Editing a minibinder against a bacterial DUF971 protein

The starting design is a 94-residue minibinder that lays its fourth and fifth helices against a bacterial DUF971 domain-containing protein. All structures and binding effects here come from computation, not from measurement.

Target sequence: MPTRPVDLKKADEQTLQIDWEDGETSFYPLAFLRRRCPCASCEEARHAKTASNPFRVLQPHEIITDQVTVVRAEVVGRYALHFDWSDGHHEGIYTFDFLRELAQEEVCRKLKEEREQTKG

Starting binder: GRLSIDDIVDRLLELVRRMRDPEKRRRFEDALRELRRDPEFRRLVADPRSSSLEVYRAYDRVMRRHGAESYIGDMVYIGNRLLYLVSKYRRQHQ

Folding the sequences together gives this model.
């Protein structure tokens, strides 16, 4: 069974905090989380960028501002979260395992370190 | 033409049929065949007022009846593909 969240909250206007049942805490910039949406459209858009076409015109769903926020978050099937985003996007299912993997990325690790220093 | 609800599930069945593990493949195939005929799933997909989350929950219920939650990674991968196809279906029927 994957580790489950025990609490979800906005640590600030642009940061999601997840408290996990194993005692860990993760922090995610909301724009980062939105850009990493695992839905097929977002995955395809990220793949197109990796395919070395830097001059292609971005589709509307690919234009994600740093201002994006979460309107609603819900647990799905005891293994994932679903988000409604302020830009209207609502198509991704983020597994708890995926969220824990994202927490290991540099932007999230640095944010956690910063917050733990100020708490400590 | 236009994508039908049956087409959506048939495309998911194509993905599942490539699975190498016969037990996993059987569970997912059986679940998707049930999903194809599930009245609640079909109603939710056809109703543009239904949310992506409602569609996913109907999918999740059917997949769980066949033990697909033993393969959460595959279940979510298929589910994210489902939501993409539903979005495509809805755009074609707007």
């Amino acid at each position: 069974m994957p580790t489950r969240p025990v609490d979800l909250k906005k640590a600030d206007e642009q940061t999601l905090q997840i408290d996990w049942e194993d005692g860990e805490t993760s922090f995610y910039p909301l724009a980062f989380l939105r850009r990493r949406c695992p839905c097929a459209s977002c995955e395809e858009a990220r793949h197109a960028k990796t395919a070395s076409n830097p001059f292609r015109v971005l589709q509307p769903h690919e234009i994600i501002t740093d201002q994006v926020t979460v309107v609603r978050a819900e647990v799905v099937g005891r293994y994932a979260l679903h988000f409604d985003w302020s830009d209207g996007h609502h198509e991704g299912i983020y597994t708890f395992d995926f969220l824990r993997e994202l927490a290991q990325e540099e932007v999230c690790r640095k944010l956690k370190e910063e917050r733990e220093q100020t708490k400590g | 033409g236009r994508l039908s609800i049956d087409d959506i599930v048939d495309r998911l069945l194509e993905l599942v049929r490539r699975m190498r593990d016969p037990e996993k493949r059987r569970r997912f195939e059986d679940a998707l065949r049930e999903l194809r005929r599930d009245p609640e799933f079909r109603r939710l997909v056809a109703d543009p007022r239904s949310s992506s989350l409602e569609v996913y929950r109907a999918y999740d219920r059917v997949m769980r009846r066949h033990g697909a939650e033993s393969y959460i990674g595959d279940m979510v991968y298929i589910g994210n593909r489902l939501l993409y196809l539903v979005s495509k279906y809805r755009r074609q029927h707007q």

Helix 4 faces the target's strands and nearby loops. Its Ser52 hydrogen-bonds to target His90, Leu53 rests against target Glu74 and His82, and Arg57 forms a salt bridge with that glutamate. The binder's Tyr56, Asp60, Ile72, Met75 and Val76 gather around target Tyr79. Further along helix 5, Asn80 meets target Cys39 and Ile93, Arg81 and Tyr84 touch target Ala40, and Leu83 and Ser87 reach target Glu91.

Each trial edits the binder and is compared with the parent, the best design so far.

Is binding to the target enhanced by Ile72His + Asn80Val + Leu83Ser? Prediction: no, greatly diminished. The variant has no reliable pose. Two hydrophobic side chains turn polar, while valine cannot repeat Asn80's hydrogen bond to the backbone of target Ile93. Any of these changes could be responsible.

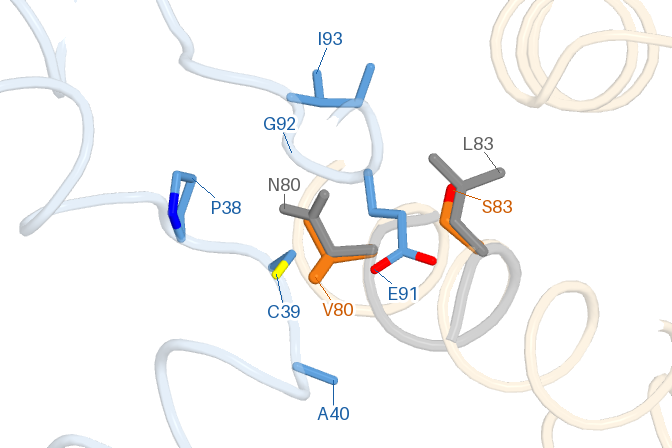
Asn80Val and Leu83Ser overlaid on the parent's pose near target Cys39, Glu91 and Ile93, with old side chains gray, new ones orange and target residues blue. Only one of the repeated predictions is pictured each time, with dashes for its possible hydrogen bonds; a bond that most other predictions lack is treated as absent in the text.

Suppose Ser52Tyr + Arg57Asn + Asp60Tyr were present. Would the binder become poorer? Prediction: yes, much poorer. No dependable placement emerges. Asparagine lacks the charge and reach that Arg57 brings to target Glu74, and the tyrosines may crowd sites where small side chains hydrogen-bond to target His90 and Tyr79.

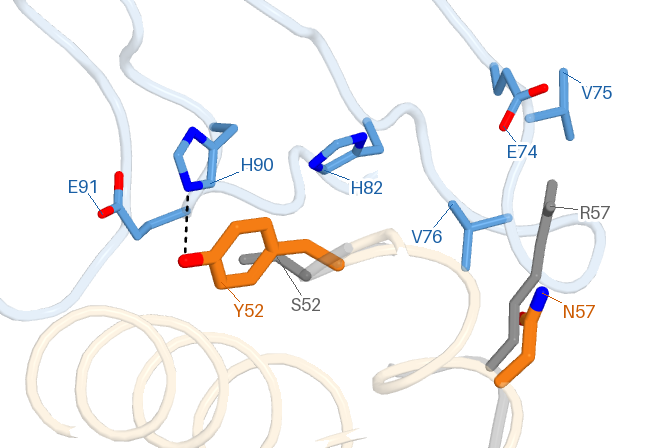
Ser52Tyr and Arg57Asn near target Glu74, Val75 and His90.

After Tyr56Trp + Arg57Glu + Arg81Leu, does the binder bind more or less avidly? Prediction: less avidly, it seems. The pose is uncertain, but putting a negative charge opposite target Glu74 plausibly turns attraction into repulsion. Tryptophan also lacks the hydroxyl of Tyr56, which hydrogen-bonds to target Tyr79.

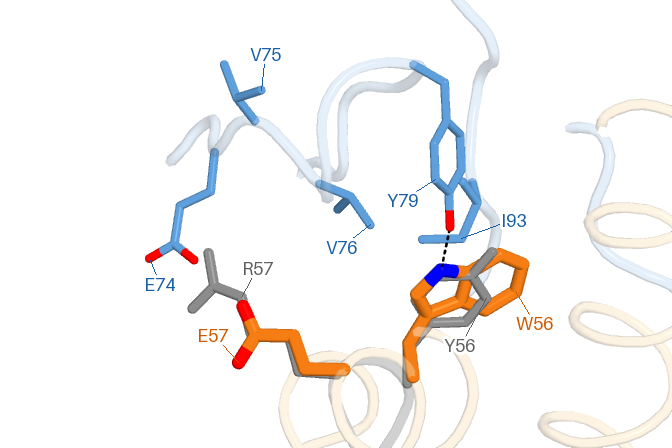
Tyr56Trp and Arg57Glu beside target Glu74, Val76 and Tyr79.

Does Leu53Gln + Tyr56Leu + Met75Leu enhance binding? Prediction: no, it diminishes it. With no trustworthy pose, the cause is a guess. Leucine may not fill the space that Tyr56 occupies among target Val76, Tyr79 and Ile93, and glutamine makes the contact with target His82 more polar.

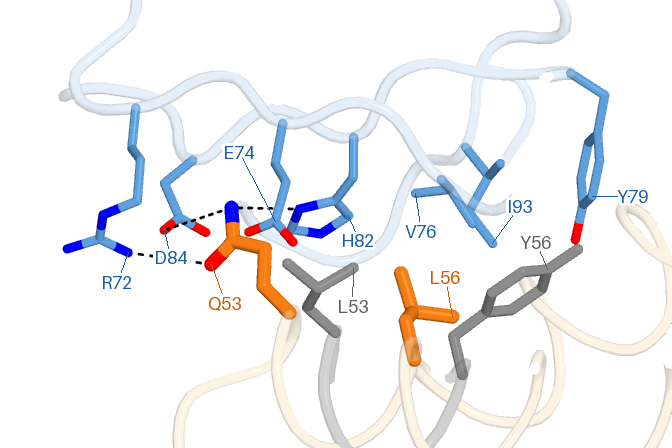
Leu53Gln and Tyr56Leu near target Glu74, Val76, His82 and Ile93.

Would Asp60Gly + Arg64Ala + Tyr84Trp make this a poorer binder? Prediction: no, about as good as before. Position 60 loses its hydrogen bond to target Tyr79, Tyr56 stops packing against that ring, and position 64 lets go of target Gly77. Meanwhile, Trp84 extends from target Ala40 to Ser41, and alanine removes a positive charge near target Arg78. The lost contacts may be dispensable or simply offset. The parent stays.

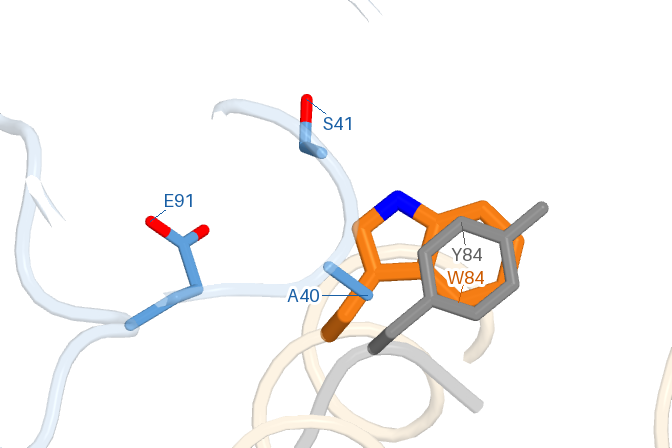
Tyr84Trp beside target Ala40 and Ser41.

With Tyr56Glu + Asn80Gln + Arg81Tyr, is binding more or less avid? Prediction: much less avid, it seems. The binder finds no convincing pose. Glutamate replaces an aromatic ring with a charge beside hydrophobic target Val76 and Ile93, probably a poor match, and the longer Gln80 may misplace its amide.

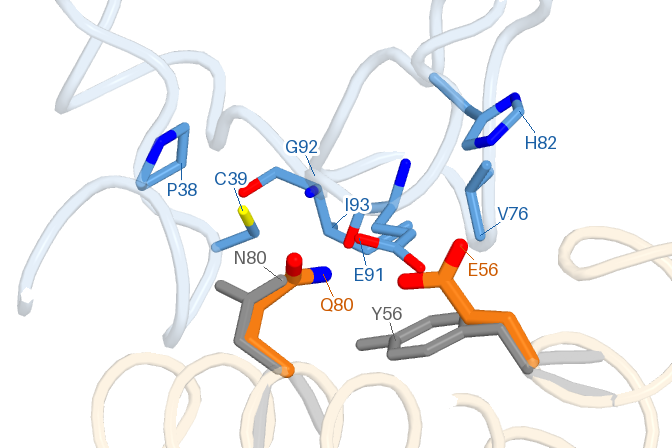
Asn80Gln and Tyr56Glu overlaid on the parent's pose near target Cys39, Val76 and Ile93.

Is binding enhanced by Arg57Gly + Asp60Glu + Asn80Trp? Prediction: no, sharply diminished. Its placement is unresolved. Glycine gives up Arg57's bonds to target Glu74 and the Val75 backbone, and may loosen the helix. Tryptophan could be too large for the site by target Cys39 and Ile93. The effect of Glu60 cannot be separated from these.

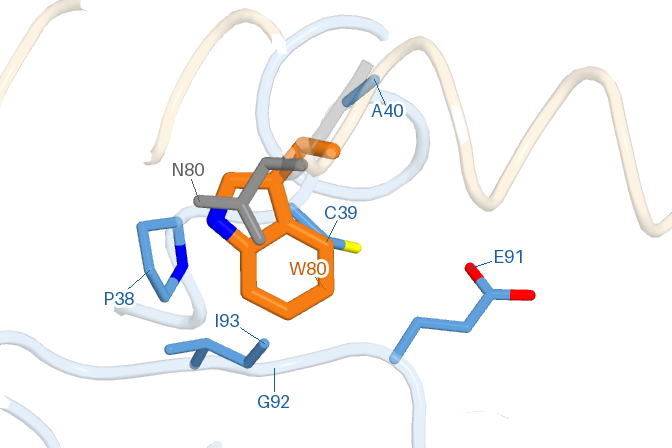
Asn80Trp among target Pro38, Cys39 and Ile93.

Suppose the binder carried Met75Ala + Leu83Met + Ser87Asp. Would it be poorer? Prediction: yes, poorer. No pose can be trusted here. Alanine offers less surface to target Tyr79, and aspartate puts a like charge where Ser87 hydrogen-bonds to target Glu91. Both are plausible costs.

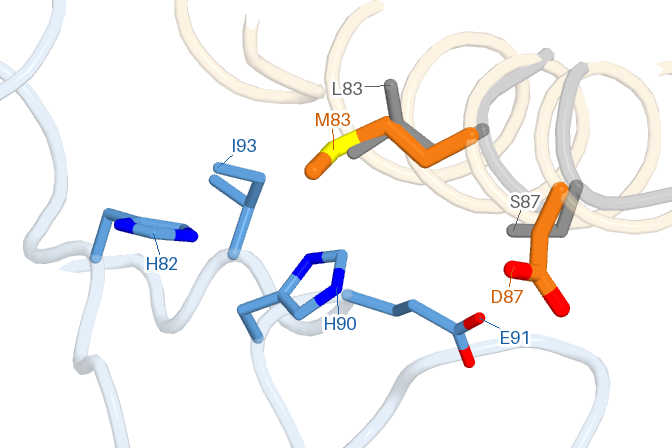
Leu83Met and Ser87Asp near target Glu91 and Ile93.

After Arg64Phe + Tyr84Ile + Ser87Pro, does the binder hold on more or less avidly? Prediction: far less avidly, it seems. The complex is poorly defined. Proline lacks the backbone NH that a helix uses for hydrogen bonding, so it may distort helix 5, though the replacements facing target Gly77 and Ala40 could also contribute.

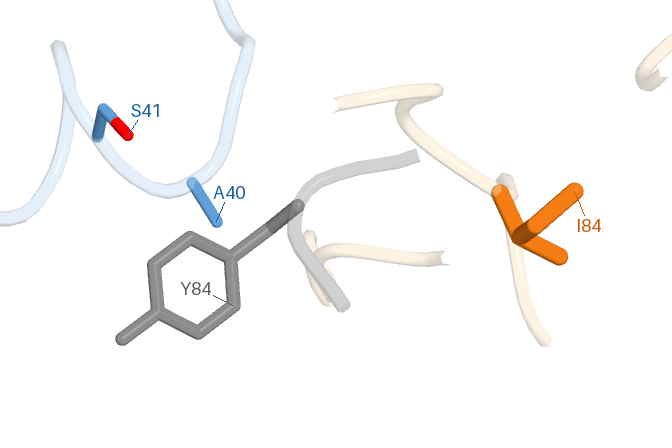
Tyr84Ile overlaid on the parent's pose by target Ala40 and Ser41.

Does Leu53Asn + Arg64Leu + Ser87His strengthen binding? Prediction: no, it weakens it greatly. There is no firm pose to inspect. Arg64 has already been replaced without a net penalty, which casts some suspicion on the polar Asn53 by target His82 or the bulkier His87 by target Glu91.

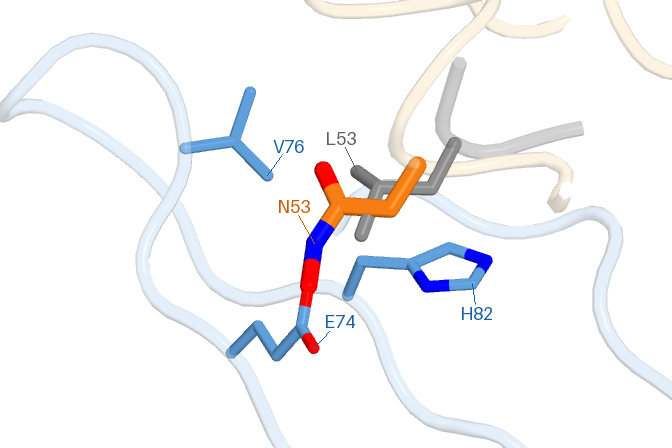
Leu53Asn beside target Glu74, Val76 and His82.

Would the binder be poorer with Asp60Trp + Leu83Met + Ser87His? Prediction: yes, far poorer. Its position on the target is unclear. Tryptophan may crowd target Tyr79, but Met83 and His87 have each appeared in another weakened variant, so the blame cannot be assigned.

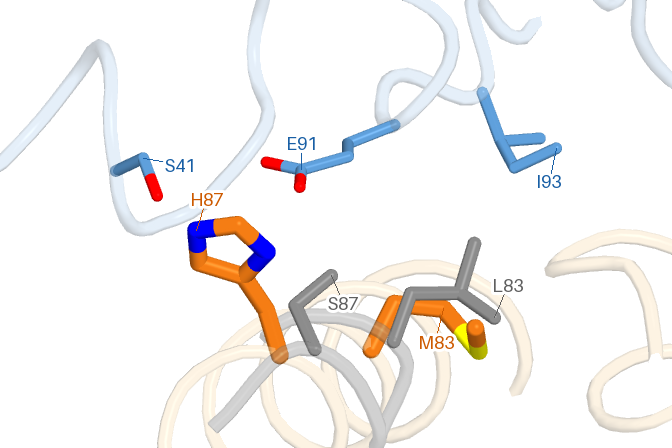
Ser87His and Leu83Met near target Glu91 and Ile93.

After Glu29Leu + Pro48Gln + Tyr84Lys, is the target bound more or less avidly? Prediction: more avidly, it seems. Where Tyr84 only touches target Ala40, lysine keeps that contact and adds packing and a salt bridge with target Glu44. Asn80 gains a hydrogen bond to the backbone of target Pro38, while Leu83 slips off target Ile93.

The new charge pair is an appealing explanation. Positions 29, in helix 2, and 48, in a loop, make no lasting target contact, but they could act through the binder's fold. All three edits go into the new parent.

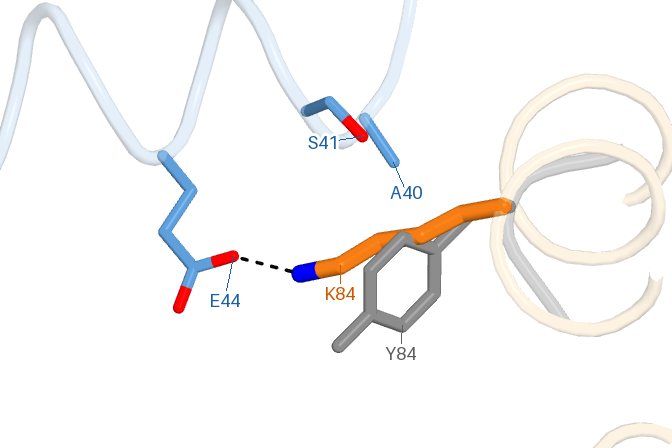
Tyr84Lys beside target Ala40, Ser41 and Glu44.

Is binding enhanced by Asp60Glu + His66Asn + Asn80His? Prediction: yes, greatly enhanced. In the parent, Asn80 hydrogen-bonds to the backbone of target Pro38 and touches target Cys39. Histidine hydrogen-bonds to the backbones of both target Pro38 and Ile93, and packs against these and Cys39. Its compact ring, with a nitrogen on either side, seems well suited to bridging the two loops.

Glu60 keeps the hydrogen bond to target Tyr79 and, being longer, also packs against it. Position 66 stays clear of the target. Tyr56 loses its packing on target Tyr79, and Arg64 its hydrogen bond to target Gly77. No edit can claim the gain alone, and all three are carried forward in the new parent.

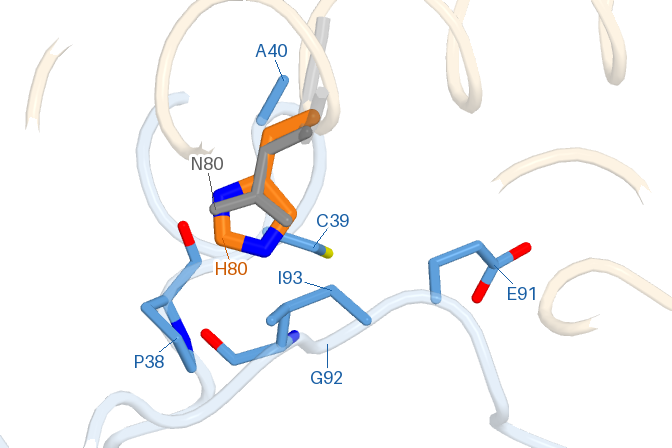
Asn80His among target Pro38, Cys39 and Ile93.

Suppose Leu13Phe + Arg81Tyr + Ser87Arg were added. Would the binder become poorer? Prediction: no, about as good as before. Arg81, which in this parent forms a salt bridge with target Glu44, becomes a tyrosine that only grazes target Ala40. Position 87 goes from brushing target Glu91 to forming a salt bridge with it, so one charge pair may compensate for the other. Position 13 has no steady target contact either way. The edits are not kept.

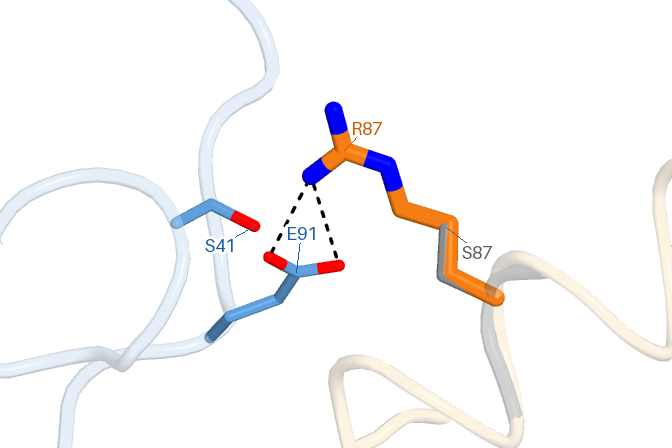
Ser87Arg near target Ser41 and Glu91.

Following Glu60Gln + His80Val + Arg81Leu, is binding more or less avid? Prediction: far less avid, it seems. No credible pose remains. Valine cannot make His80's hydrogen bonds to the target backbone, leucine cannot pair with target Glu44, and glutamine removes the charge beside target Tyr79. The losses may add up.

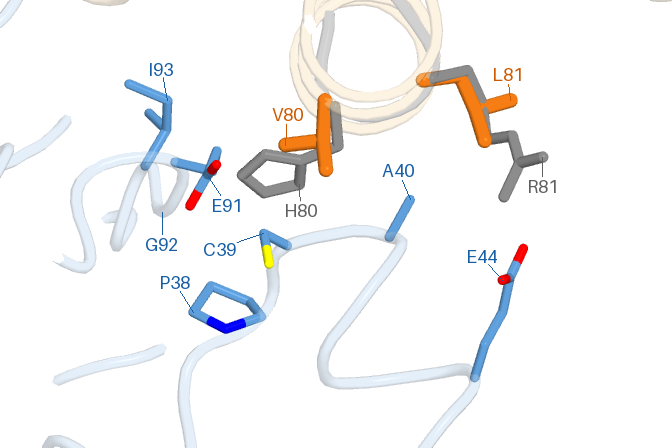
His80Val and Arg81Leu overlaid on the parent's pose near target Pro38, Glu44 and Ile93.

Does Glu60Asp + Arg81Tyr + Leu83Met enhance binding? Prediction: no, it diminishes it greatly. The binder shifts on the target. Asp60 keeps the hydrogen bond to target Tyr79 but not the packing, and Met83 still touches target Glu91. Tyr81 loses hold of target Ala40 and Glu44, this time with no Arg87 to supply another salt bridge, which may help explain the drop.

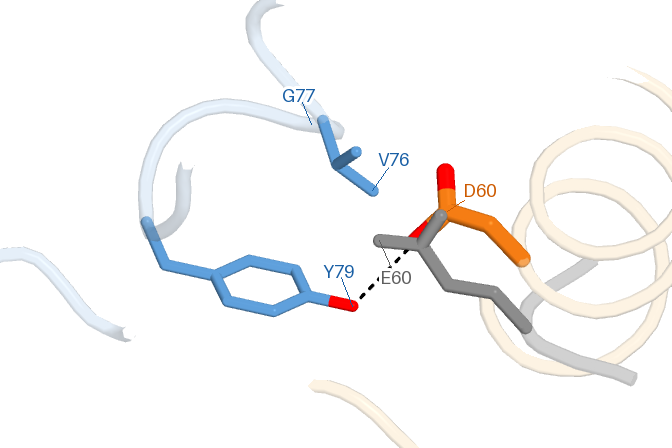
Glu60Asp beside target Val76, Gly77 and Tyr79.

If Tyr56Ser + Glu60Ile + Ile72Tyr were present, would the binder be poorer? Prediction: yes, much poorer. The pose is in doubt. All three positions contact target Tyr79 in the parent. Serine probably leaves a gap, isoleucine cannot hydrogen-bond through its side chain, and the new tyrosine may be too bulky.

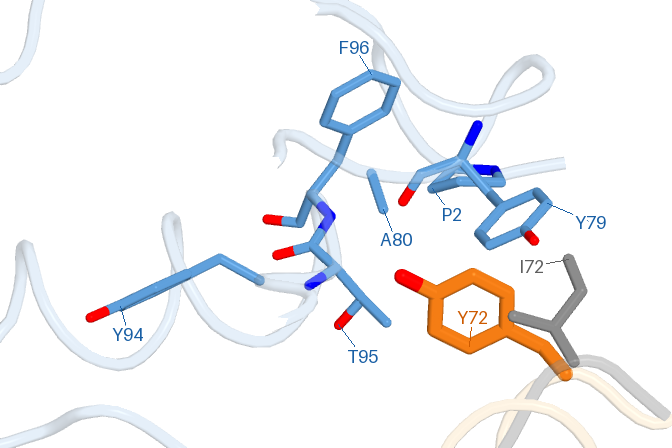
Ile72Tyr overlaid on the parent's pose near target Tyr79, Thr95 and Phe96.

After Arg57Lys + Leu83Arg + Lys84Leu, does the binder bind more or less avidly? Prediction: less avidly, it seems. Lys57 keeps the salt bridge to target Glu74 but misses the target Val75 backbone, and Leu84 touches target Ala40 but loses Glu44. Ser52's hydrogen bond to target His90 and Leu53's packing on target Glu74 also disappear. Arg83 adds hydrogen bonds to the backbones of target His90 and Glu91, apparently too little to compensate.

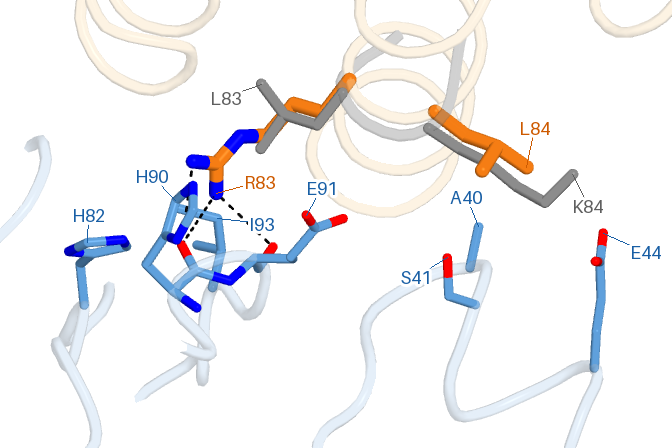
Leu83Arg and Lys84Leu near target Ala40, Glu44, His90 and Glu91.

Is binding enhanced by Leu53Asn + Ile72Leu + Lys84Gln? Prediction: no, greatly diminished. Asn53 trades packing on target Glu74 for a hydrogen bond, and Leu72 still rests on target Tyr79. Gln84 replaces the salt bridge with hydrogen bonds to target Ser41 and Glu44. Lost charge and hydrophobic surface may matter, but these modest contact changes do not fully explain so large a fall.

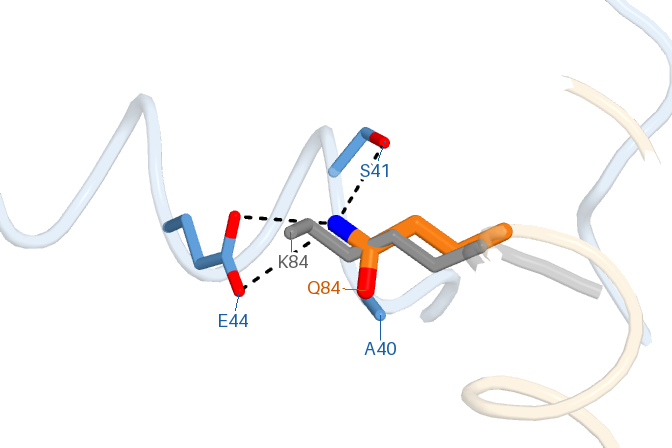
Lys84Gln beside target Ala40, Ser41 and Glu44.

The best design overall carries Glu29Leu + Pro48Gln + Asp60Glu + His66Asn + Asn80His + Tyr84Lys. It is predicted to bind far better than the starting design, with a confidently modelled interface.

Final binder: GRLSIDDIVDRLLELVRRMRDPEKRRRFLDALRELRRDPEFRRLVADQRSSSLEVYRAYERVMRRNGAESYIGDMVYIGHRLLKLVSKYRRQHQ

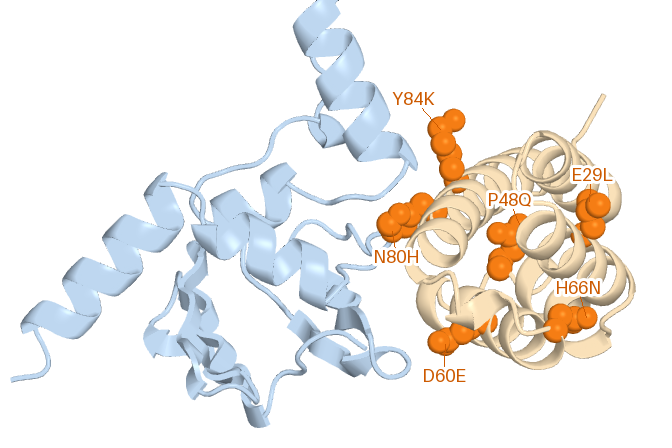
The final complex, with the target pale blue, the binder pale orange and side chains that differ from the start as orange spheres.

Since edits always came in groups, the preferences at single positions are inferences. The predictions favor a binder that covers target Val76, Tyr79 and Ile93 with aromatic and hydrophobic side chains, here Tyr56, Ile72, Met75 and Val76, with Glu60 adding packing and a hydrogen bond at target Tyr79. At binder position 80 they favor histidine, which links the backbones of target Pro38 and Ile93.

Around that center, they favor positive charges facing the target's glutamates: Arg57 for Glu74, and Arg81 and Lys84 for Glu44. Arg87, facing target Glu91, may be able to stand in for Arg81. The binder's Leu53 and Leu83 supply further packing, and Ser52 a hydrogen bond to target His90.

The predictions argue against acidic side chains facing those glutamates, polar replacements for Leu53, swapping out Tyr56, valine or tryptophan at position 80, and proline at position 87 in helix 5. Extra hydrogen bonds do not appear to make up for lost packing and charge pairing.